Student: What kind of surface does the binder cover? The target is a Pseudomonas integrating conjugative element protein of the PFL_4709 family, possibly just one domain of it, and the design is an 88-residue minibinder.

Target: MNIHPLLRLCSPAVLFACLSPCLAETWVITDSAHPVDVSADTRLIHLDRLDQLEVALFENLPPDPAQALAAFGEIMSAEVSANISRAHQDIVDAWSLGISRIPAVVVDRQYVVYGDPNLERALDRIGRFRSAAR

Starting binder: QSGKSAAELFEKLLEILKKLADKFAKSPENAKEGWELIKKIWKKGKEILAKDKDKFEQFIEDLKEIVEDEDLEPEAIIELLKEILKAQ

Co-folded model of the target and the binder:
């Protein structure tokens, strides 16, 4: 399993160690084939969600054009549009971090563990790496 | 650059496609061509966004002008959409 720092390092400062809770931001980047159980405070990104939504919206409609138009109009809503947009943004965010394999556990957009479907274990590995890095 | 985020523009494209679908659903003679254009606009929009967000924003504004013109008949909408797609 690989942990590597991204371009941006978290600066450990003694002043910031004043017993404030660590404001860790945790993302899990994966897909439907690699399930990861996550806690409520973790951002779960499924990279295949955009394709799944597009299939439902454009491909799983009646073949008759008039019926397809009617179904598309009924399915498309502000909520569906927001879900599609979020799925697209999730892909952009994963690409921006340089995510190359899944599942990936990412902390503070800087620390990545690949290939571990157990969130708690991946977080522990990142925590130990951060403690050793100074 | 004071544009909308890519996510906001993507949502606006989908809103435009819904409005087009609603208009073409009321026009059976134009349903086939209208549906094919909606699919082409979606595909082209994704291609443009992947390369140039500013061009994508202009694409959205051009489509929005057509959709918001309540006086356009479906046949005129089709011809204008074809011209926009050709320009890409």
């Amino acid at each position: 399993m690989n942990i590597h720092p991204l371009l941006r390092l978290c600066s450990p400062a003694v002043l910031f160690a004043c017993l404030s809770p660590c404001l860790a931001e945790t993302w899990v980047i994966t897909d439907s084939a690699h399930p990861v159980d996550v806690s409520a405070d973790t951002r779960l990104i499924h990279l295949d969600r955009l394709d799944q939504l597009e299939v439902a919206l454009f491909e799983n409609l009646p073949p008759d054009p008039a019926q397809a138009l009617a179904a598309f109009g009924e399915i498309m809503s502000a909520e569906v549009s927001a879900n599609i947009s979020r799925a697209h943004q999730d892909i952009v965010d994963a690409w921006s971090l340089g995510i190359s394999r899944i599942p990936a556990v990412v902390v503070d957009r800087q620390y990545v563990v690949y290939g571990d479907p157990n969130l708690e274990r991946a977080l522990d590995r990142i925590g130990r790496f951060r403690s050793a890095a100074r | 650059q004071s544009g909308k985020s890519a996510a906001e523009l993507f949502e606006k494209l989908l809103e435009i496609l819904k409005k087009l679908a609603d208009k073409f659903a009321k026009s059976p003679e134009n349903a086939k061509e209208g549906w094919e254009l909606i699919k082409k606009i979606w595909k082209k929009g994704k291609e443009i966004l992947a390369k140039d967000k500013d061009k994508f924003e202009q694409f959205i504004e051009d489509l929005k002008e057509i959709v918001e013109d309540e006086d356009l008949e479906p046949e005129a909408i089709i011809e204008l959409l074809k011209e926009i797609l050709k320009a890409q």

Tutor: It is a mostly helical surface. The target's Phe58, Leu69, Phe72, Met76 and Ile84 form a hydrophobic patch, accompanied by polar residues such as Glu54, Ser85 and His88. The binder covers it with its first two helices. Every structure and binding effect we discuss is predicted by computation rather than measured.

Student: Each trial makes replacements in the parent, the best binder so far. What happens with arginine in place of Phe10 and methionine in place of Glu11, in the first helix?

Tutor: The design is predicted to bind worse. Phe10 lies against the target's Ile84, Ser85 and His88, whereas arginine forms salt bridges with its Asp51 and Glu54. Methionine leaves the target's Ala82 and Ser85 for Ile84. The charge pairs may not repay the lost aromatic packing, though either replacement could be responsible.

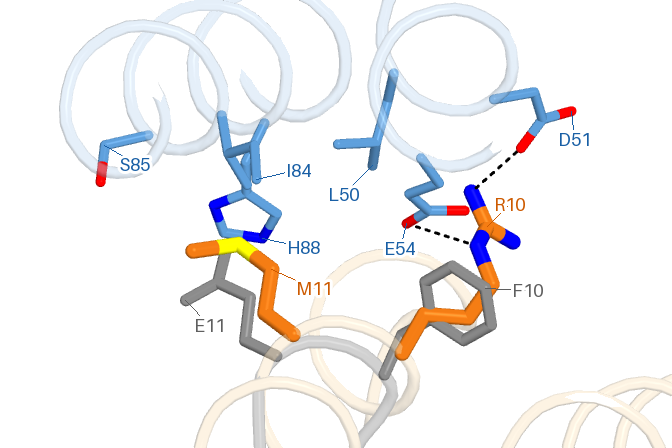
Arginine in place of Phe10 and methionine in place of Glu11 near target Asp51, Glu54 and Ile84, with the old binder laid onto the new pose, old side chains gray, new ones orange and target residues blue. These views use one predicted model apiece and draw its polar contacts as dashes; the discussion ignores those that don't recur across predictions.

Student: And threonine in place of Glu11?

Tutor: Predicted binding is about the same. Threonine exchanges contact with the target's Ala82 and Ser85 for a hydrogen bond to Ser85, while the binder's Ala7 loses its backbone bond to that serine. The changes may offset each other.

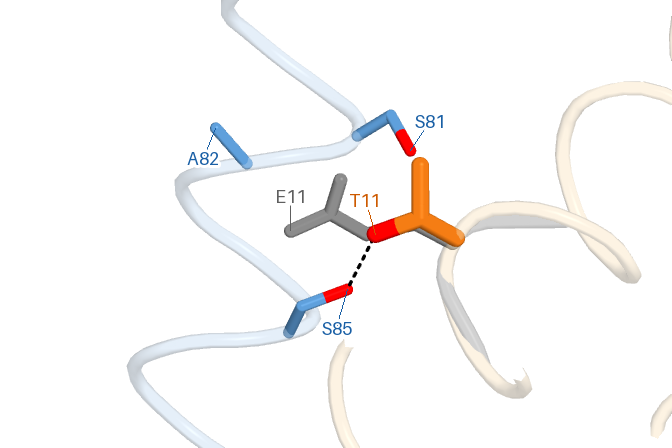
Threonine in place of Glu11, with target Ser81, Ala82 and Ser85.

Student: What about glycine in place of Ala7 with glutamine in place of Glu11?

Tutor: The pair ranks about level with the parent. Glycine keeps the backbone hydrogen bond to the target's Ser85 and adds one to Gln89. Glutamine only grazes the area around Ala82 and Ser85, which suggests that the glutamate's contacts there are dispensable.

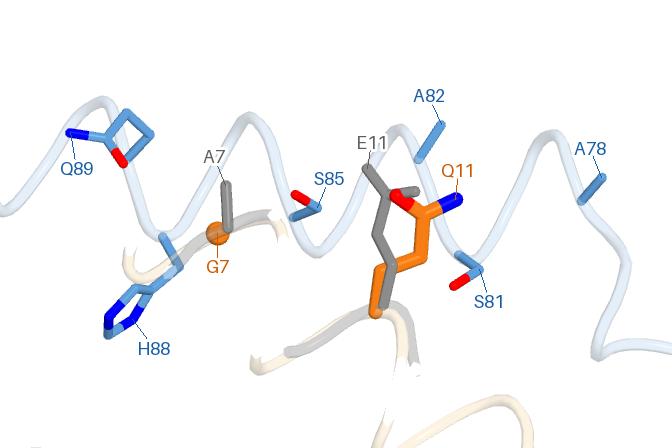
Glycine in place of Ala7 and glutamine in place of Glu11, with target Ala82, Ser85 and Gln89.

Student: Further along that helix, how does lysine in place of Leu17 fare?

Tutor: Predicted affinity decreases sharply. Lysine still touches the target's Phe72, as leucine does, but it brings a charge to a hydrophobic contact. Drawing that charge away from water is a likely cost. The binder's Lys18 also loses its hydrogen bond to the backbone of target Gly73.

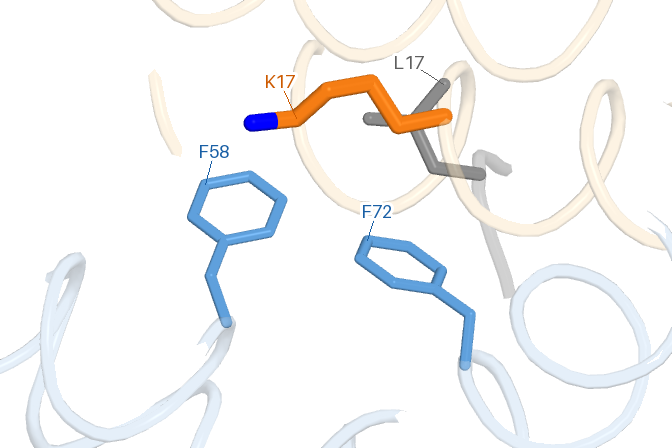
Lysine in place of Leu17, with target Phe58 and Phe72.

Student: Suppose we have leucine in place of Glu11 and, in the second helix, phenylalanine in place of Ala31.

Tutor: Predicted binding is weaker. Phenylalanine keeps alanine's contacts with the target's Pro65 and Ala66 and adds Leu69. Leucine moves to target Ile84, as methionine does, and the binder's Phe10 loses Ile84 and His88. The added bulk may disturb the existing fit, but we cannot separate the two replacements.

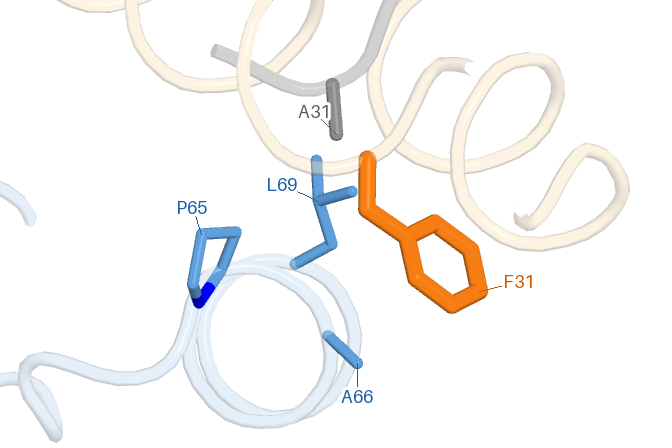
Phenylalanine in place of Ala31, with target Pro65, Ala66 and Leu69.

Student: What does valine in place of Trp42 do, in the second helix?

Tutor: That design is predicted to bind far worse. Tryptophan rests against the target's Glu54, Phe58 and Ile84 and donates a hydrogen bond to Glu54. With valine, the binder has no reliably predicted position, so I cannot describe new contacts. Valine is plausibly too short to fill the space.

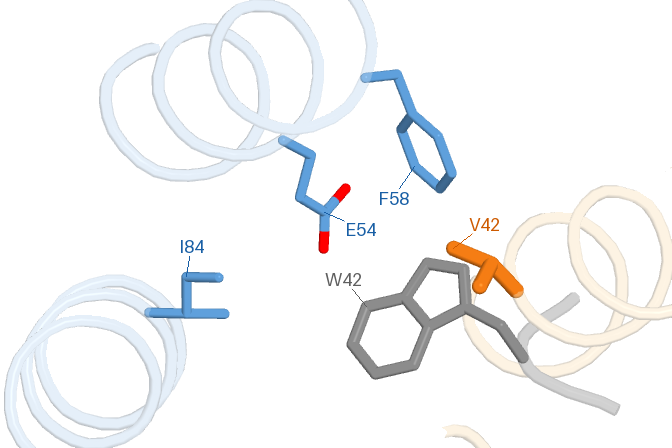
Valine in place of Trp42, with target Glu54, Phe58 and Ile84.

Student: How about valine in place of Ala7 together with phenylalanine in place of Ala21?

Tutor: They rank far lower. Valine touches the target's Gln89 but lacks the backbone bond to Ser85. Phenylalanine extends alanine's contact with target Phe72 to Leu69 and Gly73, while the binder's Leu17 loses Phe72 and its Leu14 loses Met76. The ring may wedge the surfaces apart, although valine could contribute too.

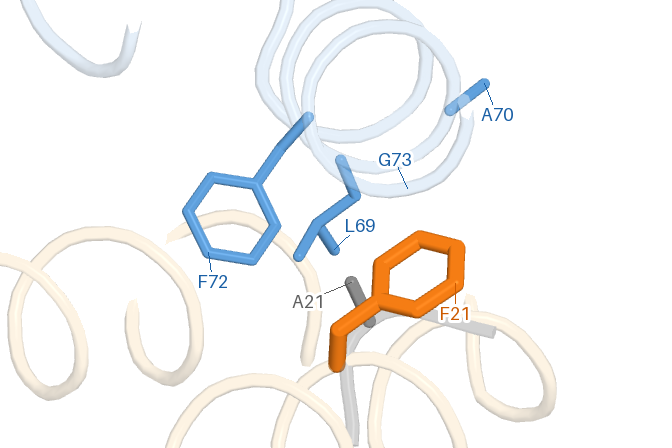
Phenylalanine in place of Ala21, with target Leu69, Phe72 and Gly73.

Student: And phenylalanine in place of Trp42?

Tutor: Predicted affinity is essentially unchanged. Phenylalanine cannot donate the hydrogen bond to the target's Glu54, yet it still covers Glu54, Phe58 and Ile84. The binder's Ala6 also gains contact with target Gln89 and Val92. Given the valine result, aromatic bulk seems to matter more here than the hydrogen bond.

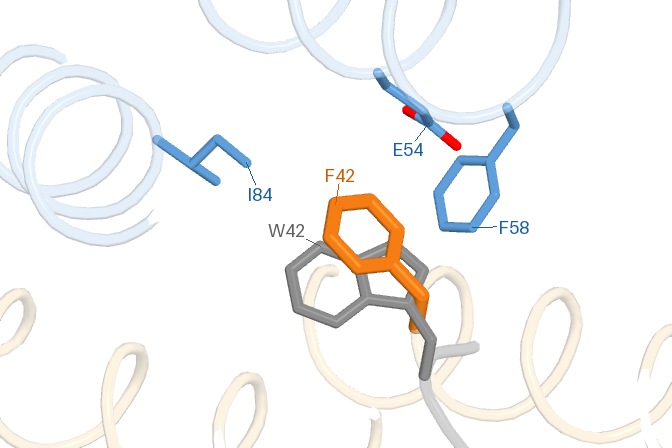
Phenylalanine in place of Trp42, with target Glu54, Phe58 and Ile84.

Student: What comes of lysine in place of Ala21?

Tutor: Predicted binding is much weaker. Alanine meets the target's Phe72, while lysine brings a long, charged side chain against both Phe72 and Leu69. The binder's hydrogen bonds to target Gly73 and Ser85 disappear. Considering phenylalanine as well, I infer that this position has little spare room.

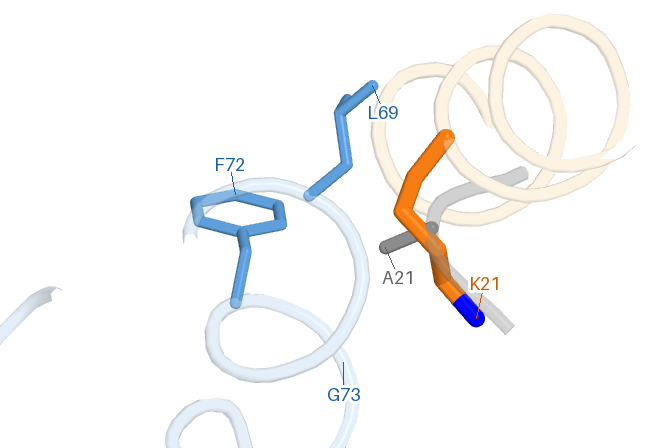
Lysine in place of Ala21, with target Leu69, Phe72 and Gly73.

Student: In the second helix, what about methionine in place of Trp35?

Tutor: It ranks lower. Tryptophan spans the target's Phe58, Leu61, Pro65, Ala68, Leu69 and Phe72. Methionine is also hydrophobic, but misses Pro65 and Phe72. Although the binder's Ile38 picks up Phe72, a thin, flexible chain apparently cannot substitute for the broad rings.

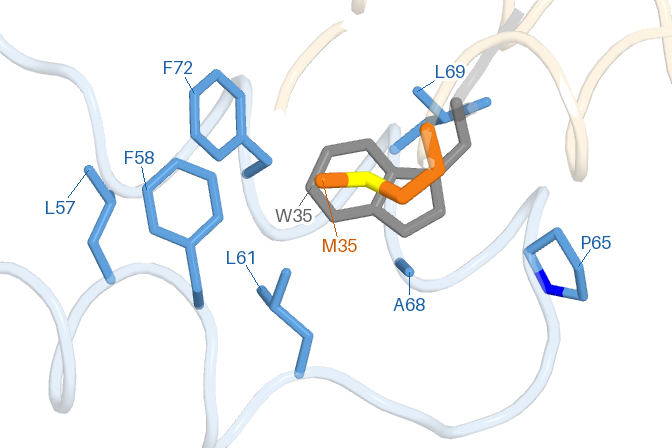
Methionine in place of Trp35, with target Phe58, Leu61, Pro65, Ala68, Leu69 and Phe72.

Student: How does arginine in place of Leu17 compare with the parent?

Tutor: It is predicted to bind much worse. The parent's leucine sits against target Phe72, but with arginine the binder's placement is too uncertain to read contacts from. As with lysine, a charge probably suits this hydrophobic spot poorly.

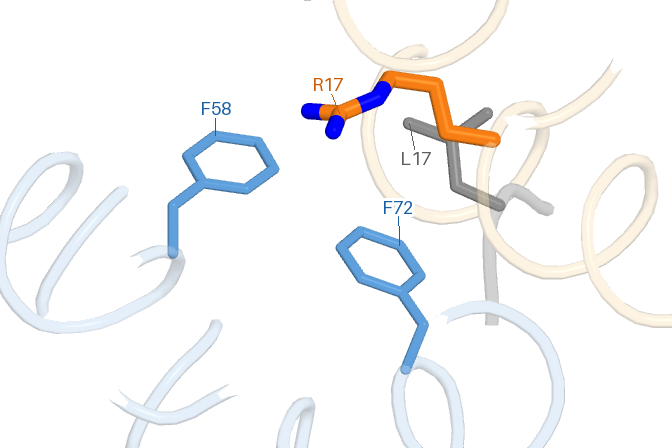
Arginine in place of Leu17, with target Phe58 and Phe72.

Student: Take arginine in place of Lys32 and tryptophan in place of Leu49, both in the second helix.

Tutor: Predicted affinity hardly moves. Arginine preserves lysine's charge and its contact with the target's Pro65. Leucine only brushes target His88, and tryptophan only brushes Val92, so the larger side chain seems to find little to grip.

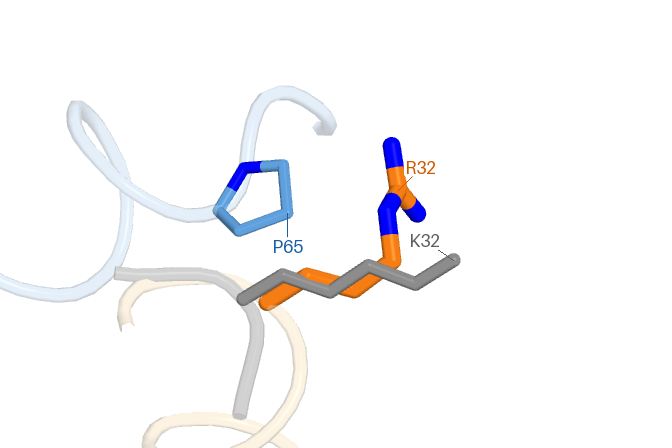
Arginine in place of Lys32, with target Pro65.

Student: What about glycine in place of Ala7 on its own?

Tutor: It ranks much like the parent. The hydrogen bond to the target's Ser85 survives, as it can when the binder contributes only backbone. The binder's Phe10 loses contact with target Ile84, without evident cost.

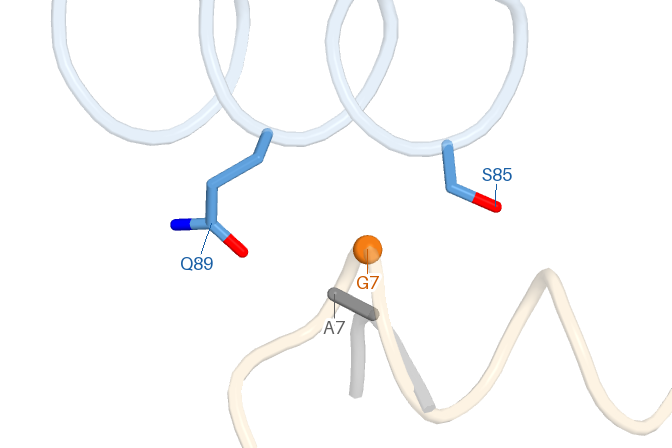
Glycine in place of Ala7, with target Ser85 and Gln89.

Student: And glutamate in place of Lys32 combined with phenylalanine in place of Trp42?

Tutor: This design is predicted to bind better, and it becomes the parent. Glutamate still touches the target's Pro65. Phenylalanine keeps the packing against Glu54, Phe58 and Ile84, without the hydrogen bond. The binder's Ala6 gains a backbone bond to target Gln89 and touches Val92, while the bonds from binder Ala7 and Lys18 to target Ser85 and Gly73 go. Phenylalanine alone makes little difference, so the gain may come from glutamate or from the combination. The contacts do not clearly explain it.

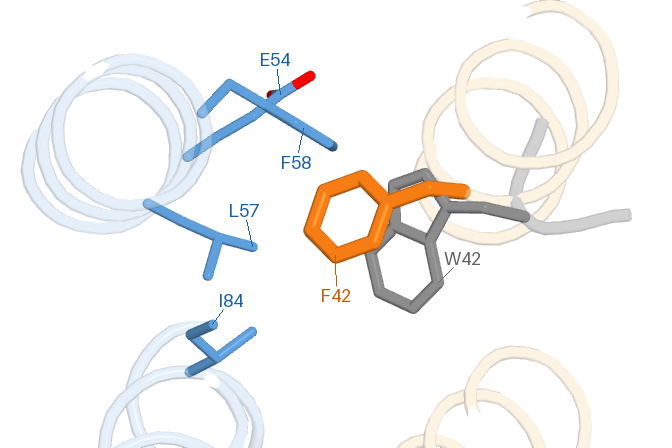
Phenylalanine in place of Trp42, with target Glu54, Leu57, Phe58 and Ile84.

Student: With those two carried forward, what does asparagine in place of Leu49 do?

Tutor: Predicted affinity increases, so the parent now carries this replacement too. In the preceding design, leucine lies against the target's His88. Asparagine keeps that contact and adds a hydrogen bond to the histidine, which plausibly explains the gain. The binder's Lys46 also shifts its packing from target His88 to Glu54.

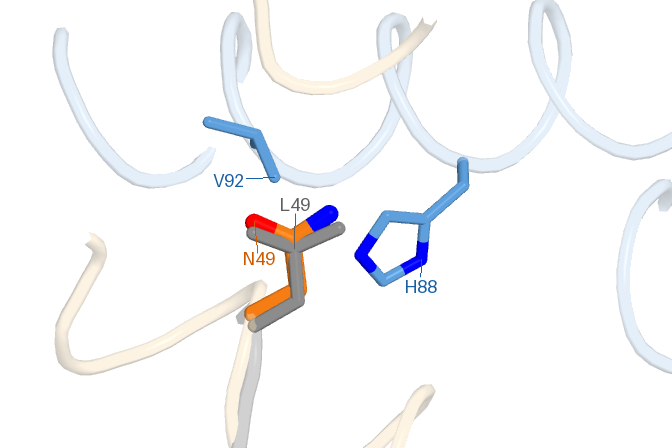
Asparagine in place of Leu49, with target His88 and Val92.

Student: What happens with aspartate in place of Glu11?

Tutor: Predicted binding stays about level, and the parent keeps glutamate. Both make a backbone hydrogen bond to the target's Ser85, and aspartate trades packing against that serine for a further bond. Such a bond competes with water, so it may add little.

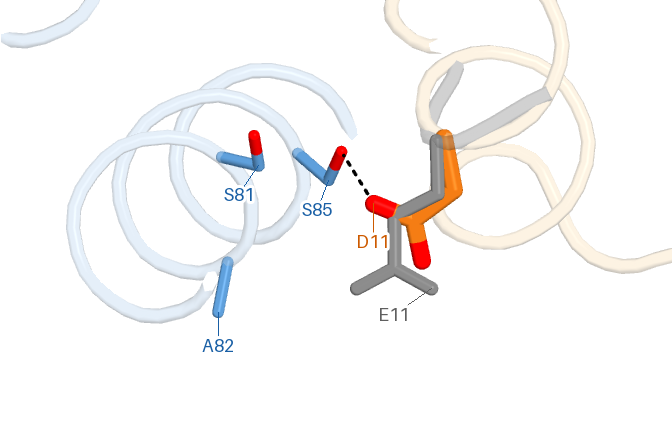
Aspartate in place of Glu11, with target Ser81, Ala82 and Ser85.

Student: And isoleucine in place of Glu32?

Tutor: The ranking barely changes, so glutamate stays. Both side chains touch the target's Pro65. A negative charge therefore seems unnecessary here, which argues against a specific charge attraction behind the earlier gain.

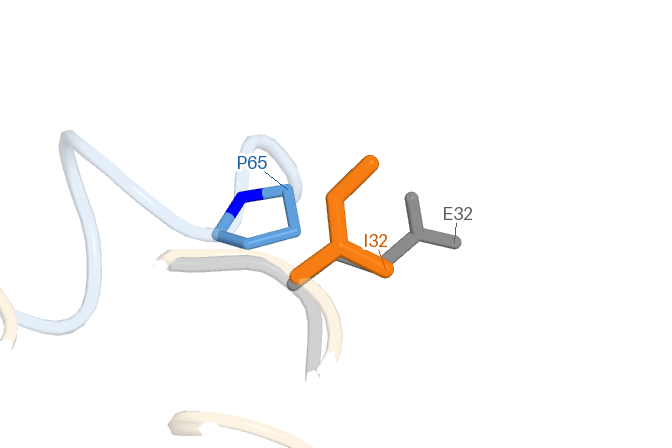
Isoleucine in place of Glu32, with target Pro65.

Student: What about proline in place of Leu17?

Tutor: Predicted binding is far weaker. Proline still touches the target's Phe72, but the binder's Lys18 loses contact with target Gly73, and its Asn49 packs less against His88. Proline lacks the backbone hydrogen that a helix needs and may distort it. Lysine, arginine and proline all reach or replace the same contact without leucine's combination of hydrophobic bulk and helix compatibility, which is the likely common cause.

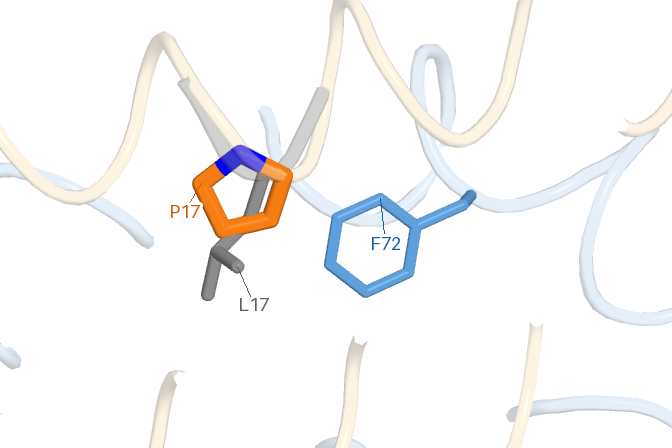
Proline in place of Leu17, with target Phe72.

Student: Which design is best overall?

Tutor: The one with glutamate in place of Lys32, phenylalanine in place of Trp42 and asparagine in place of Leu49. It is predicted to bind far better than the starting design, and its interface is modelled with confidence.

Final binder: QSGKSAAELFEKLLEILKKLADKFAKSPENAEEGWELIKKIFKKGKEINAKDKDKFEQFIEDLKEIVEDEDLEPEAIIELLKEILKAQ

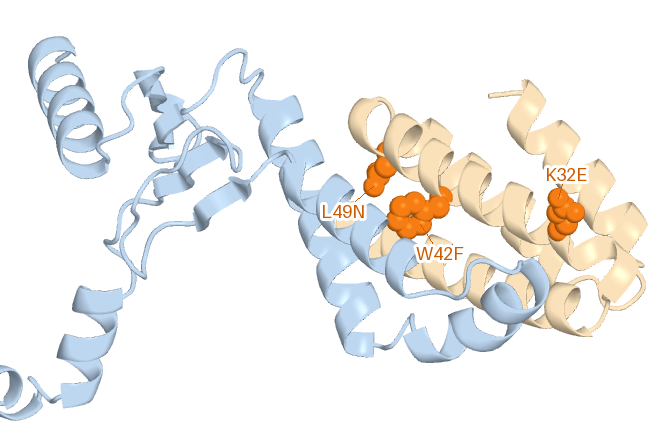
The whole final complex, with the target pale blue, the binder pale orange and the side chains that differ from the start as orange spheres.

Student: So what does this target want from a binder?

Tutor: The predictions favor close hydrophobic packing over its patch. On the binder, that means leucine at 17 against target Phe72, a small alanine at 21, broad tryptophan rings at 35, and an aromatic residue at 42 over target Phe58 and Ile84. The binder's Phe10 and Leu14 complete that face, though Phe10 is only replaced as part of a pair and Leu14 is untested.

Toward the edge, they favor asparagine at binder position 49, where it hydrogen-bonds to target His88. Position 7 accepts alanine or glycine, position 11 accepts several polar side chains, and position 32 tolerates varied chemistry.

They disfavor a positive charge or proline at 17, long or bulky side chains at 21, and methionine at 35 or valine at 42. Hydrophobic residues at 11 also merit caution, since both appear in pairs with weaker predicted binding.